Student: Which surface does this minibinder cover on its target, the glycerol-3-phosphate responsive antiterminator from Bacillaceae?
Target: MSEKKKQSFTDMMKSPIIAAISSPKKLDEAMDSKCSIAFLMMGDVMSLPNYVKALQQAGMKVFVHLDFVEGVANDRSGVRYVARQAKPEGIISTKNQVIRYGKEEGMLTIQRFFLIDKSAIDKGIQMVESSRPDAVEILPGVIPKVINRLSEQTSLPLIAGGLIETLDEIQEALDAGAVAASCGSKKLWNSKV
Starting binder: MTLEEMKEIALKLFEDNPEGREIIEFVFRDLEKRAKNGDYSDAVTRMAEDFFDYLISFRKARQ

Co-folded model of the target and the binder:
Amino acid sequence: MSEKKKQSFTDMMKSPIIAAISSPKKLDEAMDSKCSIAFLMMGDVMSLPNYVKALQQAGMKVFVHLDFVEGVANDRSGVRYVARQAKPEGIISTKNQVIRYGKEEGMLTIQRFFLIDKSAIDKGIQMVESSRPDAVEILPGVIPKVINRLSEQTSLPLIAGGLIETLDEIQEALDAGAVAASCGSKKLWNSKV
Amino acid sequence: MTLEEMKEIALKLFEDNPEGREIIEFVFRDLEKRAKNGDYSDAVTRMAEDFFDYLISFRKARQ
């Protein structure tokens, strides 16, 4: 029985900018970009394996945001389908249980949570301690003070996601302690930070 | 409940929290855009309901 050597999330990064792909129209540009990591935030049960394969063949590491995949339930069987048929490097979810199912299948896991206000930090830390993901994605990604506070309370890699539209916002998130920023604007995917 | 109805209830619930309202606007704007494209409708509905339930649960925990 072979034990898979799990690559850490940070080991995968060649660029701190992650391509967040919310439309099939942007797949080619993501594959041609300097981004080494793709967040696949669209697709359905039929298209998902092909999208993952295409991105991987272009040299990218792919994380599937299960909540945005049509026709795949957020349960153990849905996660198993993603792991075994689409075979991405990992999965993203807001749900602790989906993160646990992803770990059971040997995928890397990214726990997404919303920072609605300051009290959400404590809840986020409790969720992370429960699900034990490989990284955390924070929405929104444009509040450096909150990113910095969270980076002081956890050793997990922090990914700034959501509302990022400029290179300055990416730089501010990184300066605050995020290891990466995910953005959907193709103009930013080839930027130097 | 429709995306519009969930959004208005969520915004009302967070009327005292400008930062929370900005996040709510962002998330629902993305979901509305996806819904108008006619693709991934079950996923859009699922995500909207999960986010709405999170917001409701979050406000109850603070009270």

Tutor: It covers a hydrophobic patch around target Phe68, Phe114 and Ile116, bordered by acidic Glu70 and Asp117. None of these binders has been made or assayed, so every structure and binding effect is a prediction.

Student: What happens with R21Q/F26L/F58Y?

Tutor: Predicted binding is improved, making this the running best. Binder Tyr58, in helix 3, keeps phenylalanine's packing on target Ile116, Asp117 and Ala120 and adds a hydrogen bond to Asp117. That may explain the gain, since Leu26 gives up most of Phe26's packing and position 21 has no lasting contact either way.

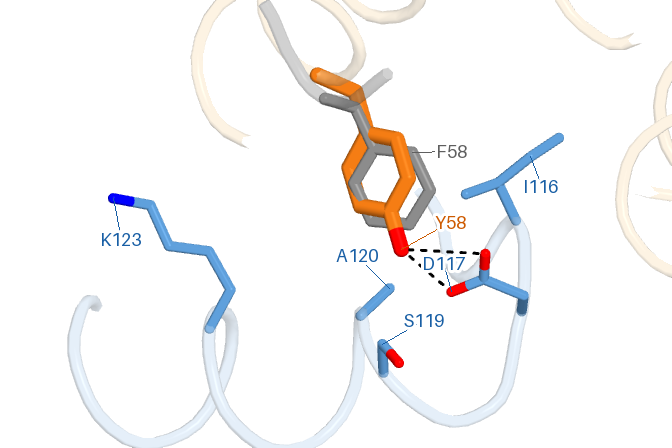
F58Y near target Ile116, Asp117 and Ala120, with the old side chain gray, the new one orange and target residues blue. These views use one predicted model apiece and draw its polar contacts as dashes; the text follows the consensus of the predictions, so the two can differ.

Student: And R46Q/L55F/R62M?

Tutor: Predicted affinity decreases sharply, and no reliable binding mode emerges. In the running best, Arg46 rests on target Phe68, Leu55 on Ile116, and Arg62 grazes Ser119. Lost charge or crowding by phenylalanine could be responsible.

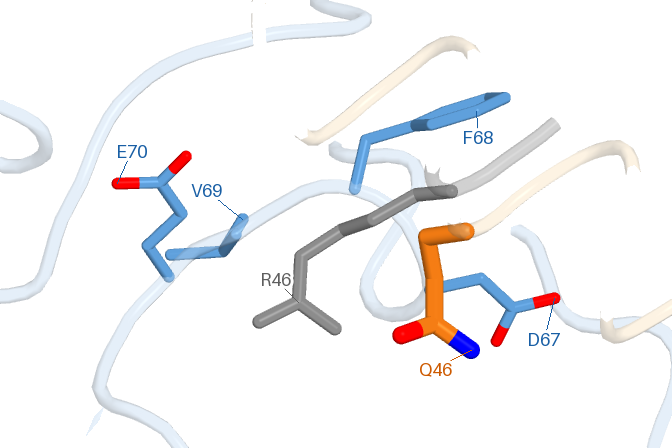
R46Q near target Asp67, Phe68 and Glu70.

Student: How does F14L/G20K/Y58K fare?

Tutor: It underperforms badly in silico and cannot be placed with confidence. All three original residues touch target Ile116, Gly20 only lightly. Removing two aromatic rings and adding lysines probably suits that hydrophobic side chain poorly.

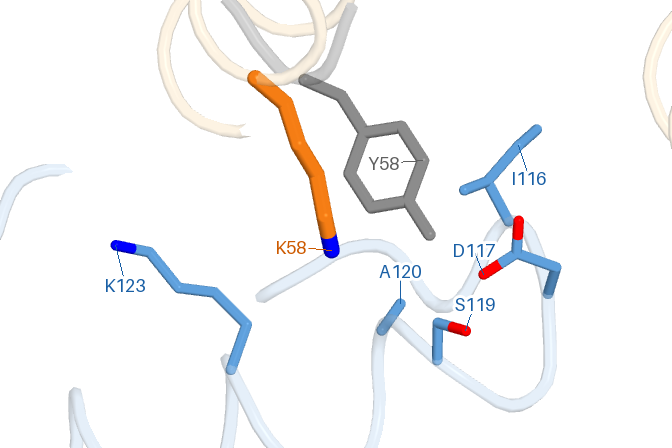
Y58K, overlaid on the earlier pose, near target Ile116, Asp117 and Ala120.

Student: What about A43I/D50E?

Tutor: This mutant is expected to be a stronger binder and becomes the running best. Both positions lie in helix 3. Ile43 packs against target Ser22 and Met42, where alanine made only glancing contacts. Asp50 hydrogen-bonded to target Thr94; the longer Glu50 forms a salt bridge with Arg112, hydrogen-bonds to His65 and lies against Phe68, Thr94 and Phe114. Extra reach plausibly helps, although acidic Asp67 remains close and either substitution could contribute.

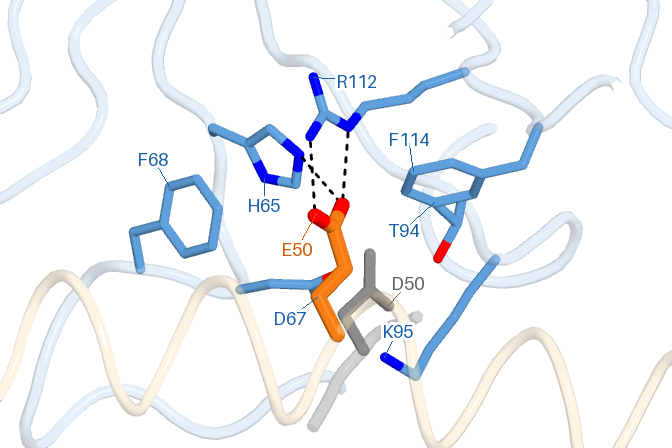
D50E near target His65, Thr94, Arg112 and Phe114.

Student: What does L26D/R46Q/R62H do?

Tutor: Predicted binding is greatly reduced, with no dependable pose. Binder Arg46 and Arg62 now form salt bridges with target Glu70 and Asp117, which glutamine and a mostly neutral histidine are unlikely to replace. Asp26 also puts a charge where leucine brushed target Leu163.

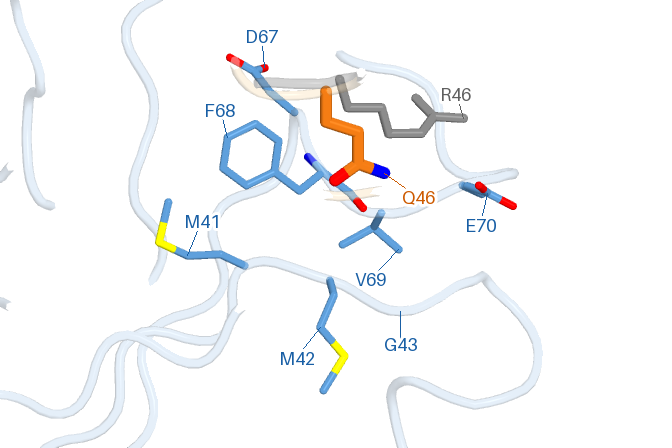
R46Q, overlaid on the earlier pose, near target Asp67, Phe68 and Glu70.

Student: And R46E/E50D?

Tutor: Expect a far weaker binder, with no trustworthy arrangement on the target. Glu46 would face target Glu70 with a like charge, and Asp50 may fall short of Arg112. Earlier designs accommodated Asp50, so the charge reversal is the likelier culprit.

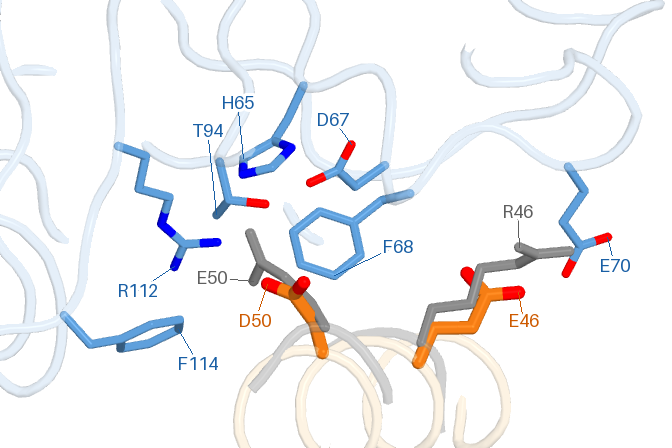
R46E/E50D near target Glu70, His65 and Arg112.

Student: How about E19L/I23L/F51A?

Tutor: Predicted affinity drops steeply, and the pose is uncertain. In helix 2, Glu19 hydrogen-bonds to the backbone of target Lys118, which a leucine side chain cannot do, and Ile23 meets Ile116 and Pro140. Alanine at 51 also removes a ring covering target Phe114 and Ile116, perhaps leaving a cavity.

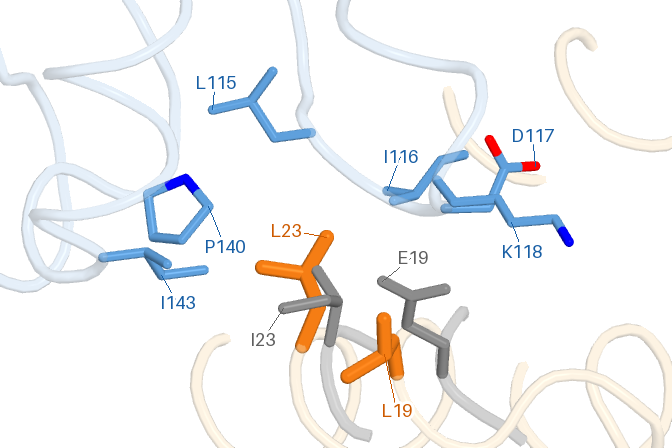
E19L/I23L near target Ile116, Lys118 and Pro140.

Student: What comes of R34E/D42E/Y54E?

Tutor: It strongly underperforms in silico, without a convincing complex. Binder Arg34 only skims target Ser22, and position 42 stays acidic, as it was beside Glu70. I suspect Y54E most, since it replaces a ring lying on target Thr94, Phe113 and Phe114 with a charge that is costly to bury.

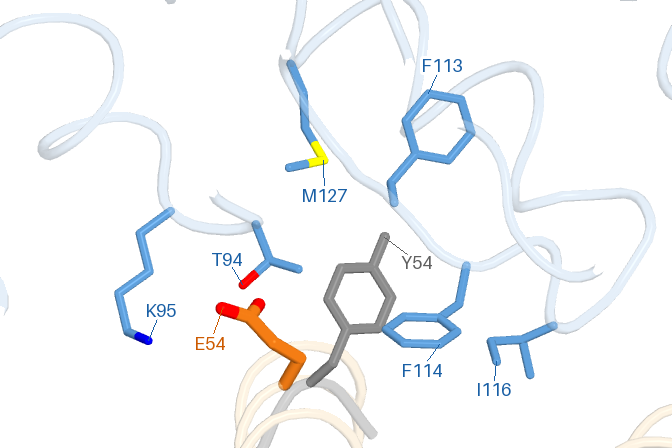
Y54E, overlaid on the earlier pose, near target Thr94, Phe113 and Phe114.

Student: And F14M/E19R/R34E?

Tutor: Predicted binding is much reduced, and placement is unreliable. The mutant removes Phe14's ring from target Ile116 and reverses the charge of Glu19, the partner of Lys118's backbone. Arg34's faint contact explains little.

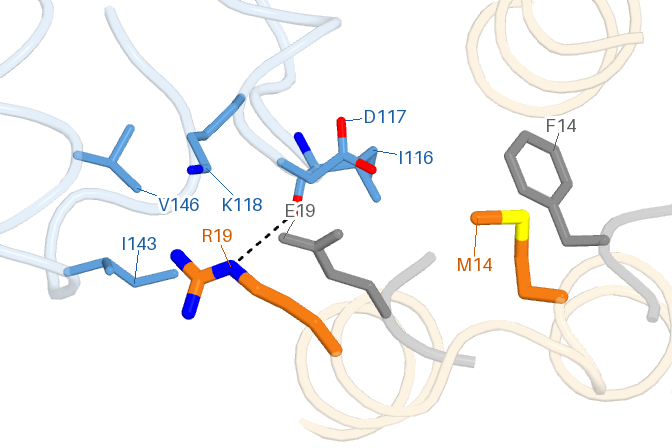
F14M/E19R near target Ile116, Asp117 and Lys118.

Student: What is predicted for E19M/E50P/Y54F?

Tutor: A large decrease in predicted affinity, with a shifted pose. Met19 still touches target Asp117 but loses the bond to Lys118. Pro50 loses the links to His65 and Arg112, hardly reaches Phe114 and may distort helix 3. Phe54 sits on target Phe114 and Ile116, leaving Thr94 and Phe113, though the shift obscures whether its missing hydroxyl matters.

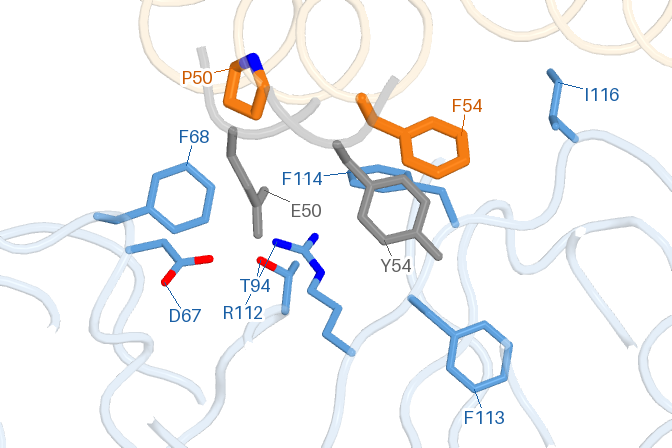
E50P/Y54F near target Thr94, Arg112 and Phe114.

Student: How does E19K/R34I/D42M compare?

Tutor: It is expected to be a much weaker binder and has no well-defined pose. Removing Asp42 should ease repulsion from target Glu70, and Arg34 makes little contact. Losing Glu19's bond to the Lys118 backbone may outweigh any benefit.

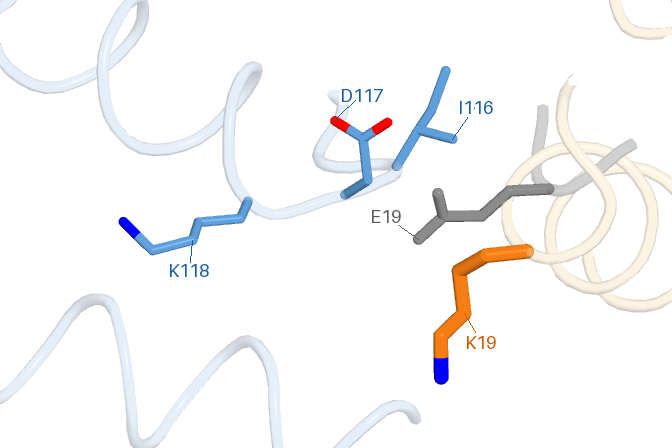
E19K near target Ile116, Asp117 and Lys118.

Student: And E19D/I23F/R46W?

Tutor: This one underperforms by a wide margin in silico, again lacking a credible pose. Asp19 keeps the charge but may not reach target Lys118, Phe23 may crowd Ile116 and Pro140, and Trp46 cannot form the salt bridge with Glu70.

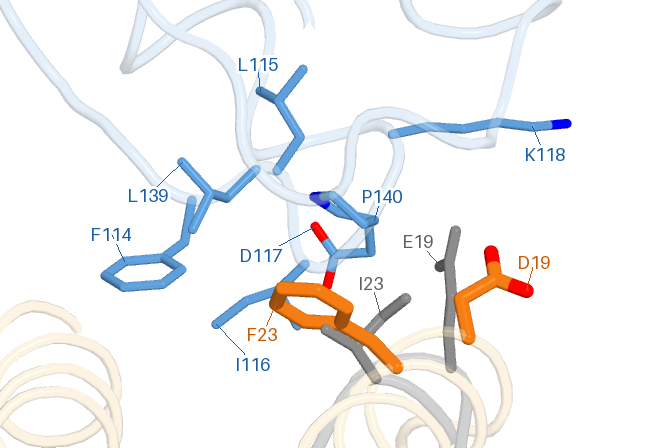
E19D/I23F near target Ile116, Lys118 and Pro140.

Student: What about G20A/V27M/R46K?

Tutor: Predicted affinity increases greatly, and this becomes the running best. Val27 in helix 2 had no persistent contact, whereas Met27 reaches target Phe114, Pro140 and Leu163. Lys46 preserves arginine's packing on Phe68 and salt bridge with Glu70, while Ala20 grazes Ile116 and Asp117 and may steady the helix. Filling a hydrophobic gap with methionine is the likeliest explanation, though not an isolated one. The gain comes despite lost contacts with target Ile116 (from Phe14), Pro140 (from Ile23) and Met42 (from Ile43).

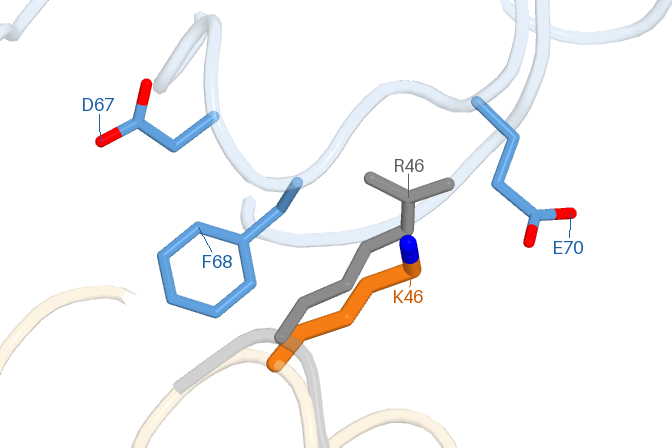
R46K near target Asp67, Phe68 and Glu70.

Student: What does L26Y/Y54M give?

Tutor: Predicted binding is severely reduced, and the complex is poorly defined. Tyrosine may be too bulky where Leu26 meets target Leu163, although the starting design held phenylalanine there. Methionine probably cannot match Tyr54's broad contact with target Thr94, Phe113, Phe114 and Ile116.

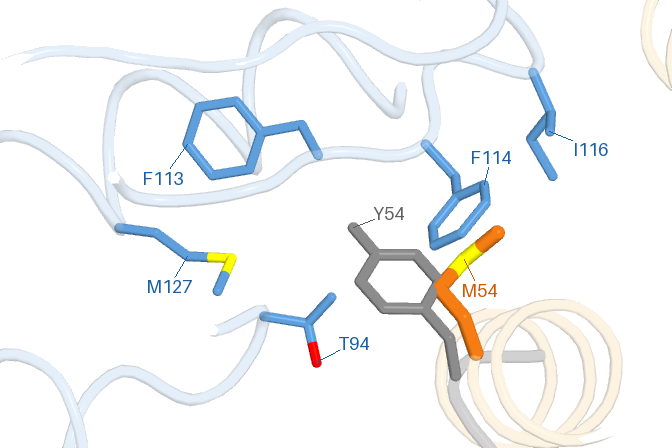
Y54M near target Thr94, Phe113, Phe114 and Ile116.

Student: And I23V/Y40R/F51A?

Tutor: It is expected to be a far weaker binder, with no secure placement. Binder Tyr40, in a loop, scarcely meets target Ser22. Shrinking Ile23 and Phe51 probably matters more, as both cover target Ile116 and Phe51 also covers Phe114.

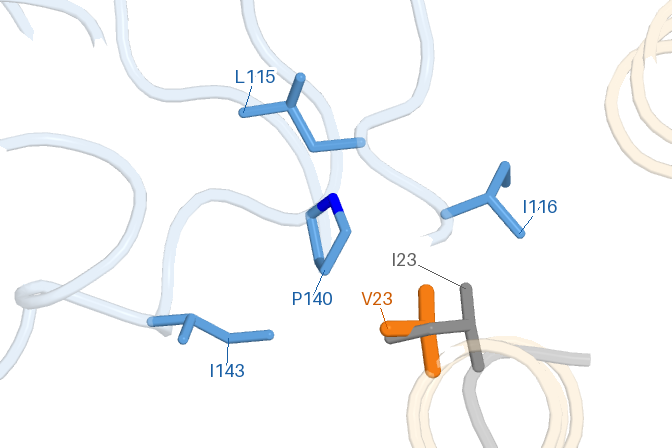
I23V near target Leu115, Ile116 and Pro140.

Student: Which design is best overall?

Tutor: The one carrying G20A/R21Q/F26L/V27M/A43I/R46K/D50E/F58Y, which far outperforms the start in silico and has a confidently predicted interface.
Final binder: MTLEEMKEIALKLFEDNPEAQEIIELMFRDLEKRAKNGDYSDIVTKMAEEFFDYLISYRKARQ

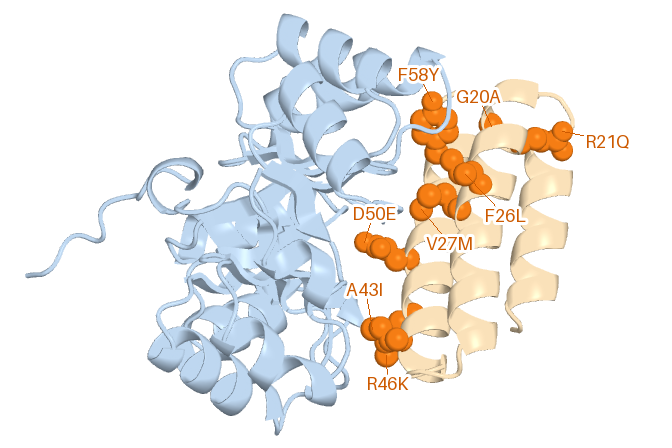
The whole final complex, with the target pale blue, the binder pale orange and side chains differing from the start as orange spheres.

Student: So what does this target want from a binder?

Tutor: The predictions favor hydrophobic cover for target Phe114 and Ile116, supplied by binder Ile23, Met27, Phe51, Tyr54 and Leu55, with Ile43 and Met47 on target Phe68. Around that core they favor matched polar partners: glutamate at 50 for target Arg112 and His65, lysine or arginine at 46 for Glu70, tyrosine at 58 for Asp117, and glutamate at 19 for the Lys118 backbone.

They disfavor shrinking or charging the aromatic core, removing the positive charge at 46, replacing Glu19 and putting proline in helix 3. Every mutant combines substitutions, so these preferences for individual positions remain inferences.